# An antibody Fv against a helical protein surface

Let's begin with the starting design, an antibody Fv whose loops lie across the helices of its target, an acetyl-coenzyme A synthetase N-terminal domain-containing protein.

Target: MASAKIEKGSEEWQVFMDYWQFIQKYYSPDNADSWWDEVVKSGESLINKYKGMEIEERARQLVLSHFAWLEITYRKEKSKK

Starting design: VH: QVQLVQSGAEVKKPGASVKVSCKASGYDIEIYRMNWMRQAPGQGLEWMGWIRPLMGEIKYADKFQGRVTFTLDTSISTAYMELSRLRSDDTAVYYCARSSFGHRVILYWGQGTLVTVSS VL: DVVMTQSPLSLPVTLGQPASISCRSSQSLVDSDGDTFLHWYLQKPGQSPQLLIYKASNRFSGVPDRFSGSGSGTDFTLKISRVEAEDVGVYYCMQTLEFRYTFGQGTKLEIK

Here is the predicted structure of the unmutated complex.
């Protein structure tokens, strides 16, 4: 099938559910250093949940993508000052 | 543990190039800035630049622009610094060092690599 | 480039006495959020540098409370309330406000 579904309960489904919770929790950048440390620690924890599994790299790329997005957003907010 | 382990000492002639490796463990090398510094014998610290793959960023200090190249091999968690057209005043200990994510602070340093340039 | 000037360059101190090191930058190190990007490092003999103080006044984890940093703008001070034998080495201030990071010349602390 050209457009297969992500099956509920699959590894991929679980990664996307975890990722959704992650981006919800860390949605708006904060200038506090402790906030950024927490973001990275939480993202690494998410990746480690899938360590050694085939889906690990997908989890890693999703987390890295959100790190980059938070930084882009933060730089935009900082430049408005 | 975050650890940065550098390659061994090198002896080079003027005009040659050197490539120093820095193997990182305990973190994802794509996330943080990897800095390179050097310290000539009896002298102070000098920043050479940094590389950070997350944002596709590389910065070189003006003094080294055109002579230095930073690269990464993420498959083996290793950063490289290559300095070309070596001169005797490039004799120094070269350090790799990782920055913090949000503080722009250098936290972890490699053990240093002595590069000696002599004829 | 931001020039970082340390004084003194050589600091002999009697064991147990206080020590003070000055660092001055050629421009303000304060960003738009009010954060100051001035850091202090100690390089003990034969070792790599180690972080002591970040963002002017914040003590890094594991650094003894006899070390303190102060200052704002362009003038900064690192203080050691009571110098111990393990404090010997070269102290560097460093700025990371501009992308071209720069260090002070270093202050060599010795027990006299």
């Amino acid at each position: 099938m050209a457009s297969a579904k992500i099956e509920k309960g699959s590894e991929e489904w679980q990664v996307f559910m975890d990722y959704w919770q992650f981006i919800q929790k860390y949605y708006s950048p904060d200038n506090a250093d402790s906030w950024w440390d927490e973001v990275v620690k939480s993202g690494e924890s998410l990746i480690n949940k899938y360590k050694g599994m085939e889906i690990e790299e997908r989890a890693r790329q999703l987390v890295l993508s959100h790190f980059a997005w938070l930084e882009i957003t933060y730089r935009k907010e900082k430049s408005k000052k | 543990q975050v650890q940065l382990v550098q390659s061994g000492a090198e002896v080079k002639k003027p005009g040659a190039s050197v490539k120093v490796s820095c193997k990182a463990s305990g973190y994802d090398i794509e996330i943080y800035r990897m800095n390179w510094m050097r310290q000539a014998p009896g002298q102070g610290l000098e920043w050479m630049g940094w590389i950070r793959p997350l944002m596709g960023e590389i910065k070189y200090a003006d003094k080294f622009q055109g002579r230095v190249t930073f690269t990464l091999d993420t498959s083996i968690s290793t950063a490289y610094m290559e300095l070309s057209r070596l001169r005797s005043d490039d004799t120094a200990v070269y350090y790799c060092a990782r920055s913090s994510f949000g503080h722009r602070v250098i936290l972890y340093w490699g053990q240093g690599t002595l590069v000696t340039v002599s004829s | 480039d931001v020039v970082m000037t340390q004084s003194p360059l050589s600091l002999p101190v009697t064991l147990g006495q206080p020590a003070s090191i000055s660092c001055r930058s050629s421009q303000s190190l304060v960003d738009s959020d009010g954060d100051t990007f001035l850091h202090w490092y100690l390089q003990k003999p034969g070792q790599s540098p180690q972080l002591l103080i970040y963002k002017a006044s914040n003590r890094f984890s594991g650094v003894p409370d006899r070390f303190s940093g102060s200052g704002s703008g362009t003038d900064f001070t690192l203080k050691i309330s009571r110098v111990e034998a393990e404090d010997v080495g070269v102290y560097y201030c460093m700025q990371t406000l501009e992308f071209r990071y720069t260090f002070g010349q270093g202050t060599k602390l010795e027990i006299k």

Every structure and binding effect here is computed; nothing is measured. H: and L: mark the heavy and light chains, numbered sequentially, and target residues have no prefix.

The heavy chain covers a hydrophobic patch around V40, L64 and F67, with salt bridges to R60, E71 and R75 beside it. The light chain reaches K78, K81 and D33. We compare each mutant with the parent sequence, meaning the best design so far.

## The charged rim and the hydrophobic patch

Our first mutant combines H:E30→D and L:D33→E. In the parent sequence, H:E30 pairs with R60, while L:D33 pairs with K78 and K81 and hydrogen-bonds to Y74. What this does to predicted binding is reduce it sharply. No reliable pose emerges. Both charges are preserved, so side-chain length may matter at either site.

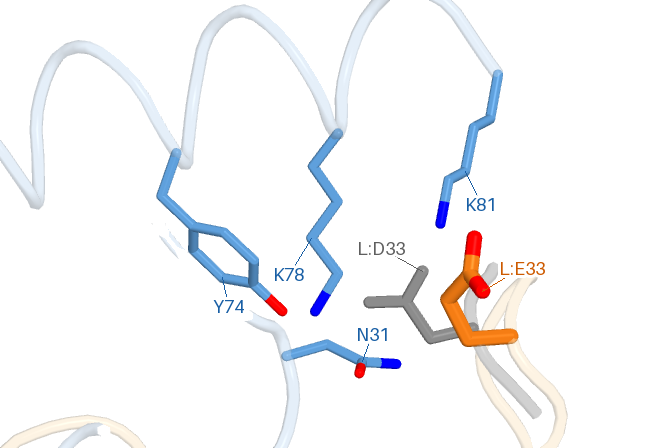
L:D33→E, overlaid on the parent pose near Y74, K78 and K81, with the old side chain gray, the new one orange and target residues blue. The close-ups each come from a single predicted structure, whose polar contacts are dashed; the text follows the consensus of the predictions, so the two can differ.

Next, H:E30→N replaces the partner of R60, and H:M55→H replaces a methionine resting against A68 and I72. With these mutations, modelled binding appears greatly diminished. The binder's placement is uncertain; the cost could be the lost charge, a polar ring on a nonpolar surface, or both.

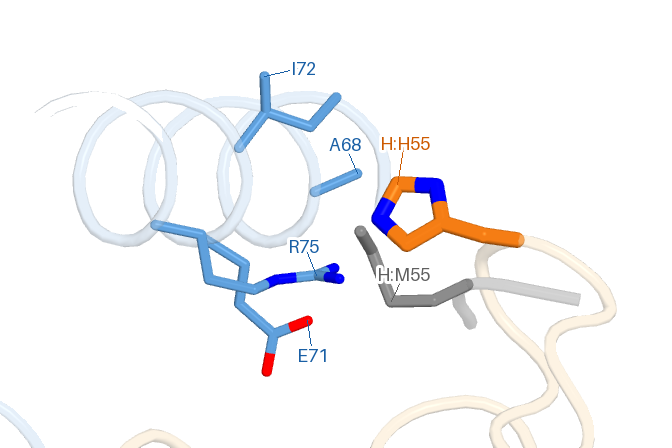
H:M55→H beside A68, E71, I72 and R75.

Now take H:Y32→F with H:L54→T. The tyrosine touches V40, and the leucine lies against L64, F67 and A68. This binder is expected to bind far less tightly. We have no trustworthy pose, but small, polar threonine would plausibly cover the patch poorly. The missing tyrosine hydroxyl may matter too.

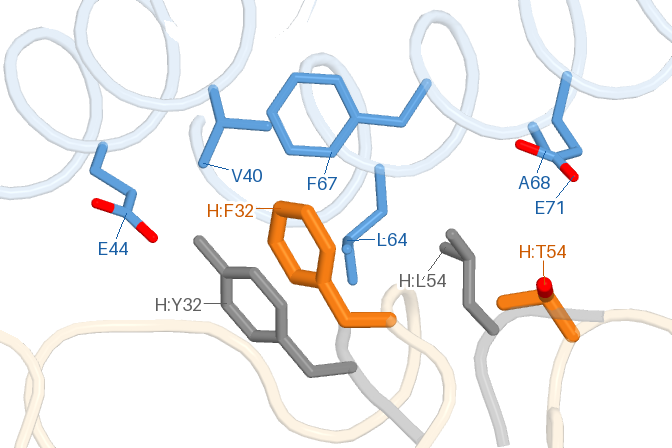
H:L54→T and H:Y32→F with V40, L64, F67 and A68.

H:H103→K changes a histidine that leans on the target's D33, and L:D33→Q neutralizes the aspartate at Y74, K78 and K81. Our calculations indicate that the pair disfavors complex formation. The new contacts are unresolved, though losing the light-chain salt bridges might outweigh anything lysine offers.

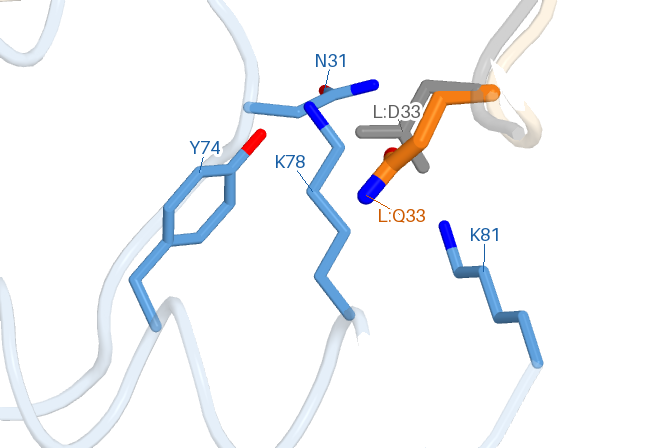
L:D33→Q, overlaid on the parent pose near N31, Y74, K78 and K81.

With H:L54→V we return to L64, F67 and A68, while L:S32→L replaces a serine that only grazes K78 and K81. Following these mutations, computed binding is much reduced. The complex has no dependable arrangement. Perhaps valine, like threonine, lacks leucine's reach, although the added light-chain bulk could also be responsible.

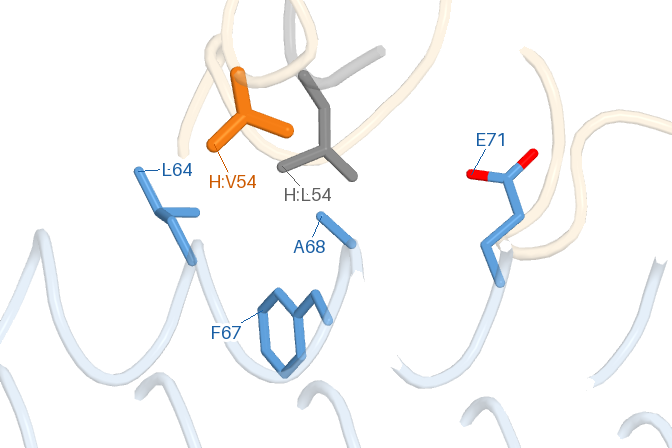
H:L54→V facing L64, F67, A68 and E71.

## Around the first and second heavy-chain loops

Consider H:D28→Y with H:R33→P. The aspartate forms a salt bridge with R60, and the arginine sits near the similarly charged R75. What this mutant does to predicted binding is improve it, so it becomes the parent sequence. H:Y28 lies against E44, I47 and R60 and hydrogen-bonds to N48, while H:P33 makes no lasting contact. Broader packing, relief of repulsion, or both could explain the gain.

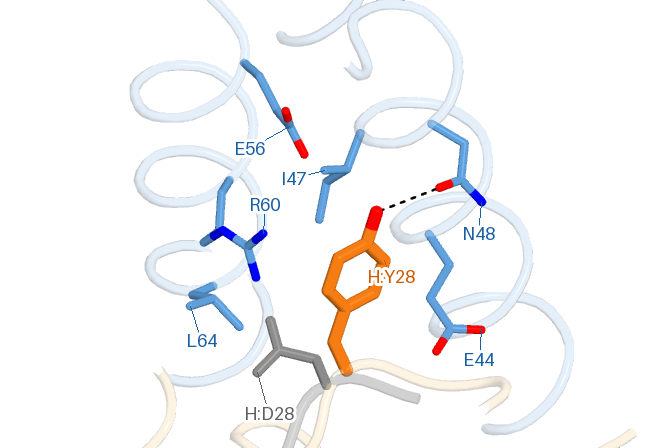
H:D28→Y among E44, I47, N48 and R60.

Then come H:I31→T and L:D31→T. The isoleucine now touches V40, E44, L64 and F67, and the aspartate pairs with K78. With both threonines present, modelled binding appears greatly diminished. H:T31 keeps only V40 and F67, and L:T31 disengages. L:D35 picks up K78, but the bridges from L:D33 to K81 and from L:K55 to D33 disappear. Thinner packing and lost charge pairing probably share the blame.

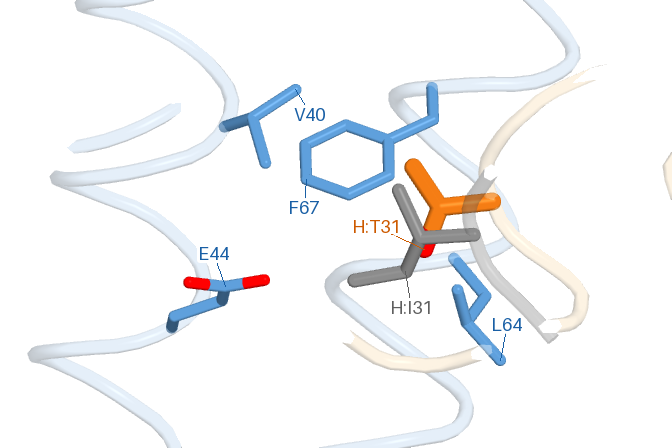
H:I31→T with V40, E44, L64 and F67.

H:Y32→H changes the ring on V40, and H:M55→L changes the side chain on A68 and I72. This binder is predicted to bind more tightly, and we carry both mutations forward. H:H32 still touches V40, and H:L55 adds E71 to the methionine's contacts. Elsewhere, H:F101 reaches E71 and H:H103 hydrogen-bonds to D37. Leucine may fit this helix more snugly, but we cannot separate its effect from the histidine's.

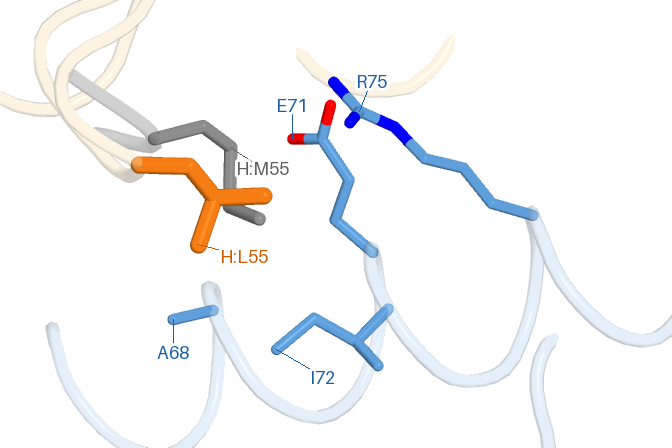
H:M55→L beside A68, E71, I72 and R75.

What about H:E30→H with H:L54→R? The glutamate pairs with R60 and touches L64; the leucine covers L64, F67 and A68. Our calculations indicate that these mutations strongly disfavor the complex. Without a credible pose, we can only suspect the cost of breaking a salt bridge and putting a charge on the hydrophobic patch.

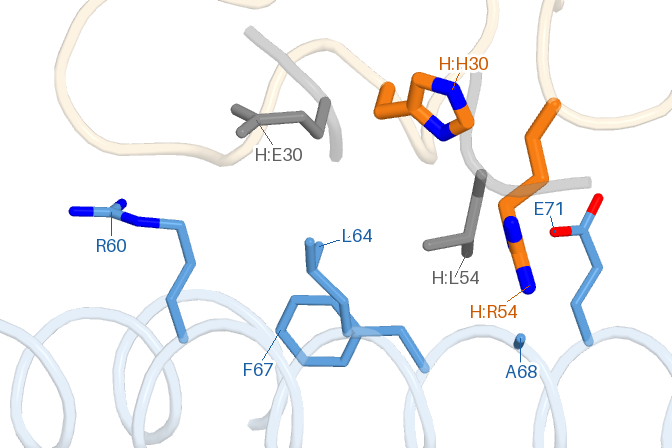
H:L54→R and H:E30→H with R60, L64, F67 and A68.

## Charged contacts across the site

H:R52→L removes an arginine that pairs with E71 but lies near R75. Its companion, H:H103→L, removes the histidine touching D33 and hydrogen-bonding to D37. Following these mutations, computed binding is reduced. H:L52 merely brushes R75, H:L103 keeps D33 without the bond to D37, and H:I31 leaves V40. A plausible reading is that leucine offers those aspartates no polar partner.

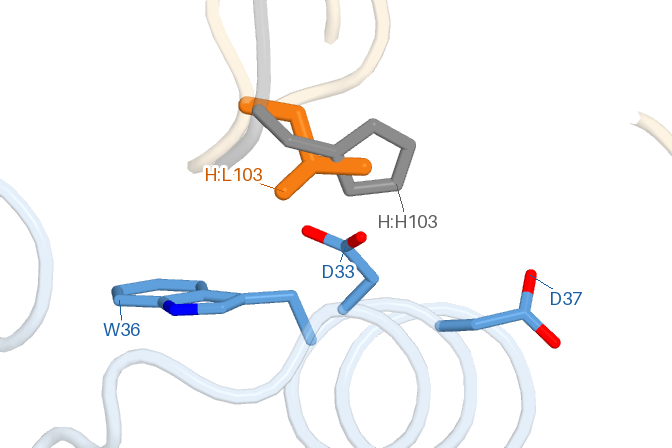
H:H103→L near the target's D33, W36 and D37.

Now we pair H:I31→S with H:E57→Y. The isoleucine contacts V40, E44 and F67, while the glutamate bridges to R75 and sits near E71. The predicted effect on binding is a large reduction. No pose is convincing enough to inspect, but serine supplies little nonpolar surface, and tyrosine cannot replace a salt bridge.

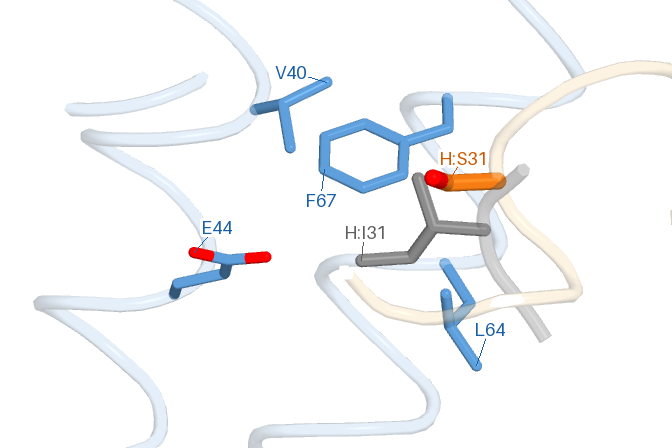
H:I31→S with V40, E44, L64 and F67.

H:E30→M alters the contact with R60 and L64, and L:S32→N alters a serine now resting on K81. In their presence, modelled binding appears diminished. L:N32 keeps K81 and hydrogen-bonds to the backbone of K78, but H:M30 finds no stable partner. H:Y28 also trades E44, I47 and N48 for L64, suggesting that the glutamate helps hold this loop in place.

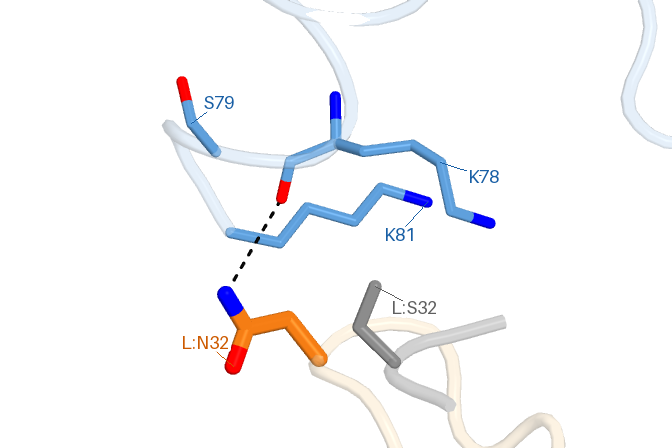
L:S32→N beside K78, S79 and K81.

With H:R52→Q and H:H103→R, we revisit the arginine near E71 and R75 and the histidine at D33 and D37. This binder is expected to bind more tightly, and it becomes the parent sequence. H:R103 forms salt bridges with both aspartates, while H:Q52 has no persistent contact. L:D33 gains packing against K81 and L:D35 bonds to N31, although H:I31 leaves V40.

Arginine's broad, charged tip seems well suited to the acidic pair, and the bridge to E71 looks dispensable here. The earlier lysine came with L:D33→Q, so it cannot tell us whether any positive charge would do.

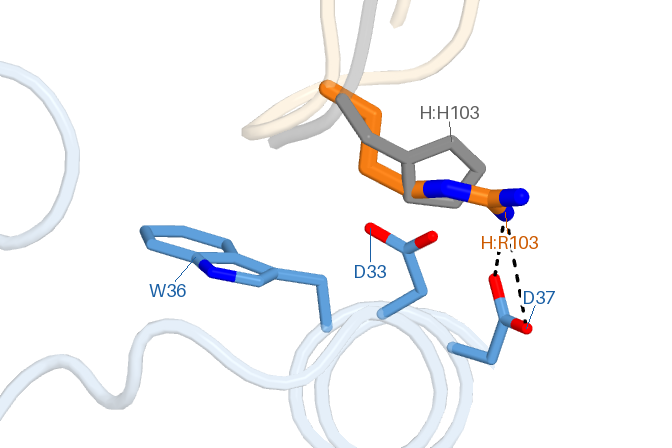
H:H103→R near the target's D33, W36 and D37.

## The helix carrying W36 and V40

H:Y28→H changes the ring at E44, I47, N48 and R60, and H:H32→L removes the ring on V40. Our calculations indicate that this strongly disfavors complex formation. H:H28 loses R60 but keeps the rest, and H:L32 hardly reaches V40. L:D33 also loses packing against N31 and K81. Poorer coverage at the mutated sites may outweigh the contacts gained elsewhere with L64, K78 and D33.

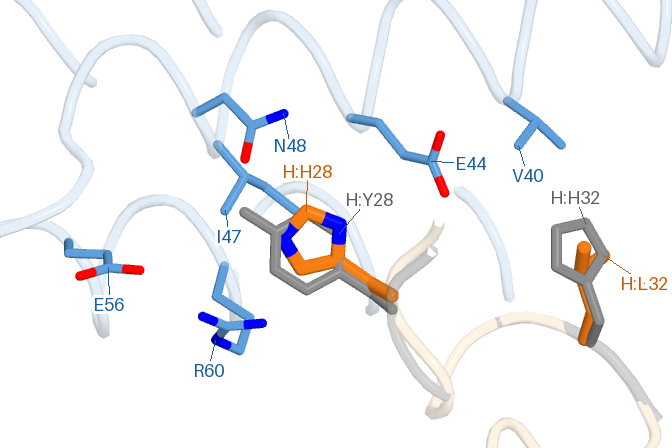
H:Y28→H and H:H32→L with V40, E44, I47, N48 and R60.

Next, H:I31→V trims the residue on E44 and F67, and H:S99→D charges a position with no regular target contact. Following these mutations, computed binding is essentially unaltered, so we keep the parent sequence. H:V31 touches V40 and F67, H:D99 stays unengaged, and some peripheral contacts rearrange. Valine probably preserves the nonpolar character that threonine and serine give up.

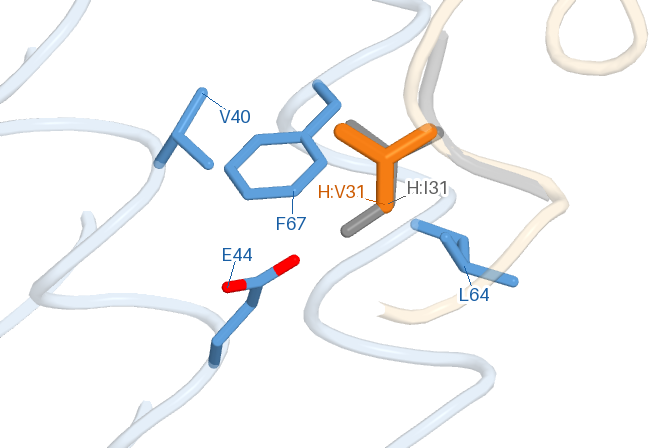
H:I31→V with V40, E44, L64 and F67.

H:F101→R replaces a ring lying against W36, V40, F67 and E71, and L:Y54→R replaces a framework residue that skims the target's D33. What this does to predicted binding is reduce it. H:R101 keeps W36 and bridges to D33 but loses the ring's other contacts, while L:R54 remains marginal. H:R103 also loses its bridge to D37. The new charge pair apparently cannot repay these losses.

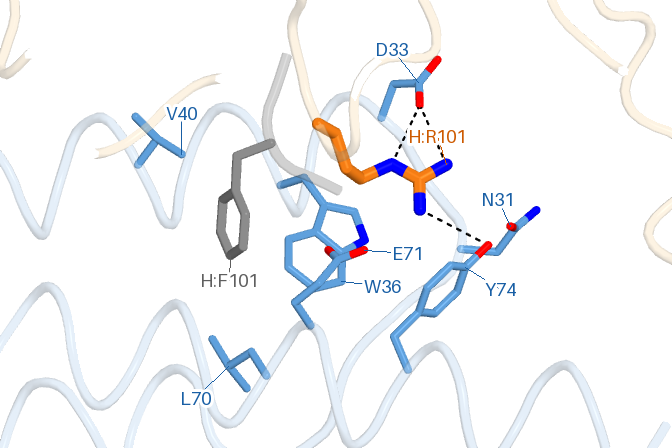
H:F101→R among the target's D33, W36, V40 and E71.

## What this surface asks of a binder

The best design overall carries H:D28→Y, H:Y32→H, H:R33→P, H:R52→Q, H:M55→L and H:H103→R, with the light chain unchanged. Its predicted binding is far better than the starting design's, and we can place moderate confidence in its modelled interface.

Final design: VH: QVQLVQSGAEVKKPGASVKVSCKASGYYIEIHPMNWMRQAPGQGLEWMGWIQPLLGEIKYADKFQGRVTFTLDTSISTAYMELSRLRSDDTAVYYCARSSFGRRVILYWGQGTLVTVSS VL: DVVMTQSPLSLPVTLGQPASISCRSSQSLVDSDGDTFLHWYLQKPGQSPQLLIYKASNRFSGVPDRFSGSGSGTDFTLKISRVEAEDVGVYYCMQTLEFRYTFGQGTKLEIK

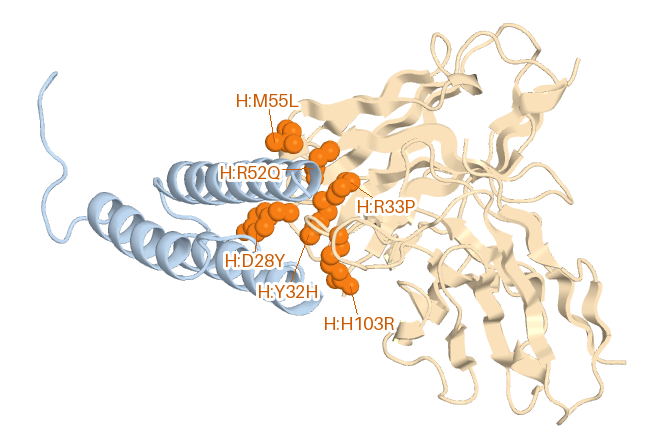
The whole final complex, with the target pale blue, the binder pale orange and side chains that differ from the start as orange spheres.

So what do the predictions favor? Remember that the mutations come in pairs, so single-position preferences are inferences. At the center, they favor nonpolar coverage: phenylalanine at H:101, leucines at H:54 and H:55, and isoleucine or valine at H:31. Alongside, they favor tyrosine at H:28 and a ring such as histidine at H:32.

Around that center, they favor complementary charge: H:E30 for R60, H:E57 for R75, H:R103 for D33 and D37, and L:D31 and L:D33 for the K78 and K81 region. Neutral residues at H:33 and H:52 may spare the binder repulsion from R75. The predictions argue against shortening or charging H:L54, making H:I31 polar, exchanging the H:F101 ring for a charge, and disturbing H:E30 or L:D33, where even another acid may not substitute.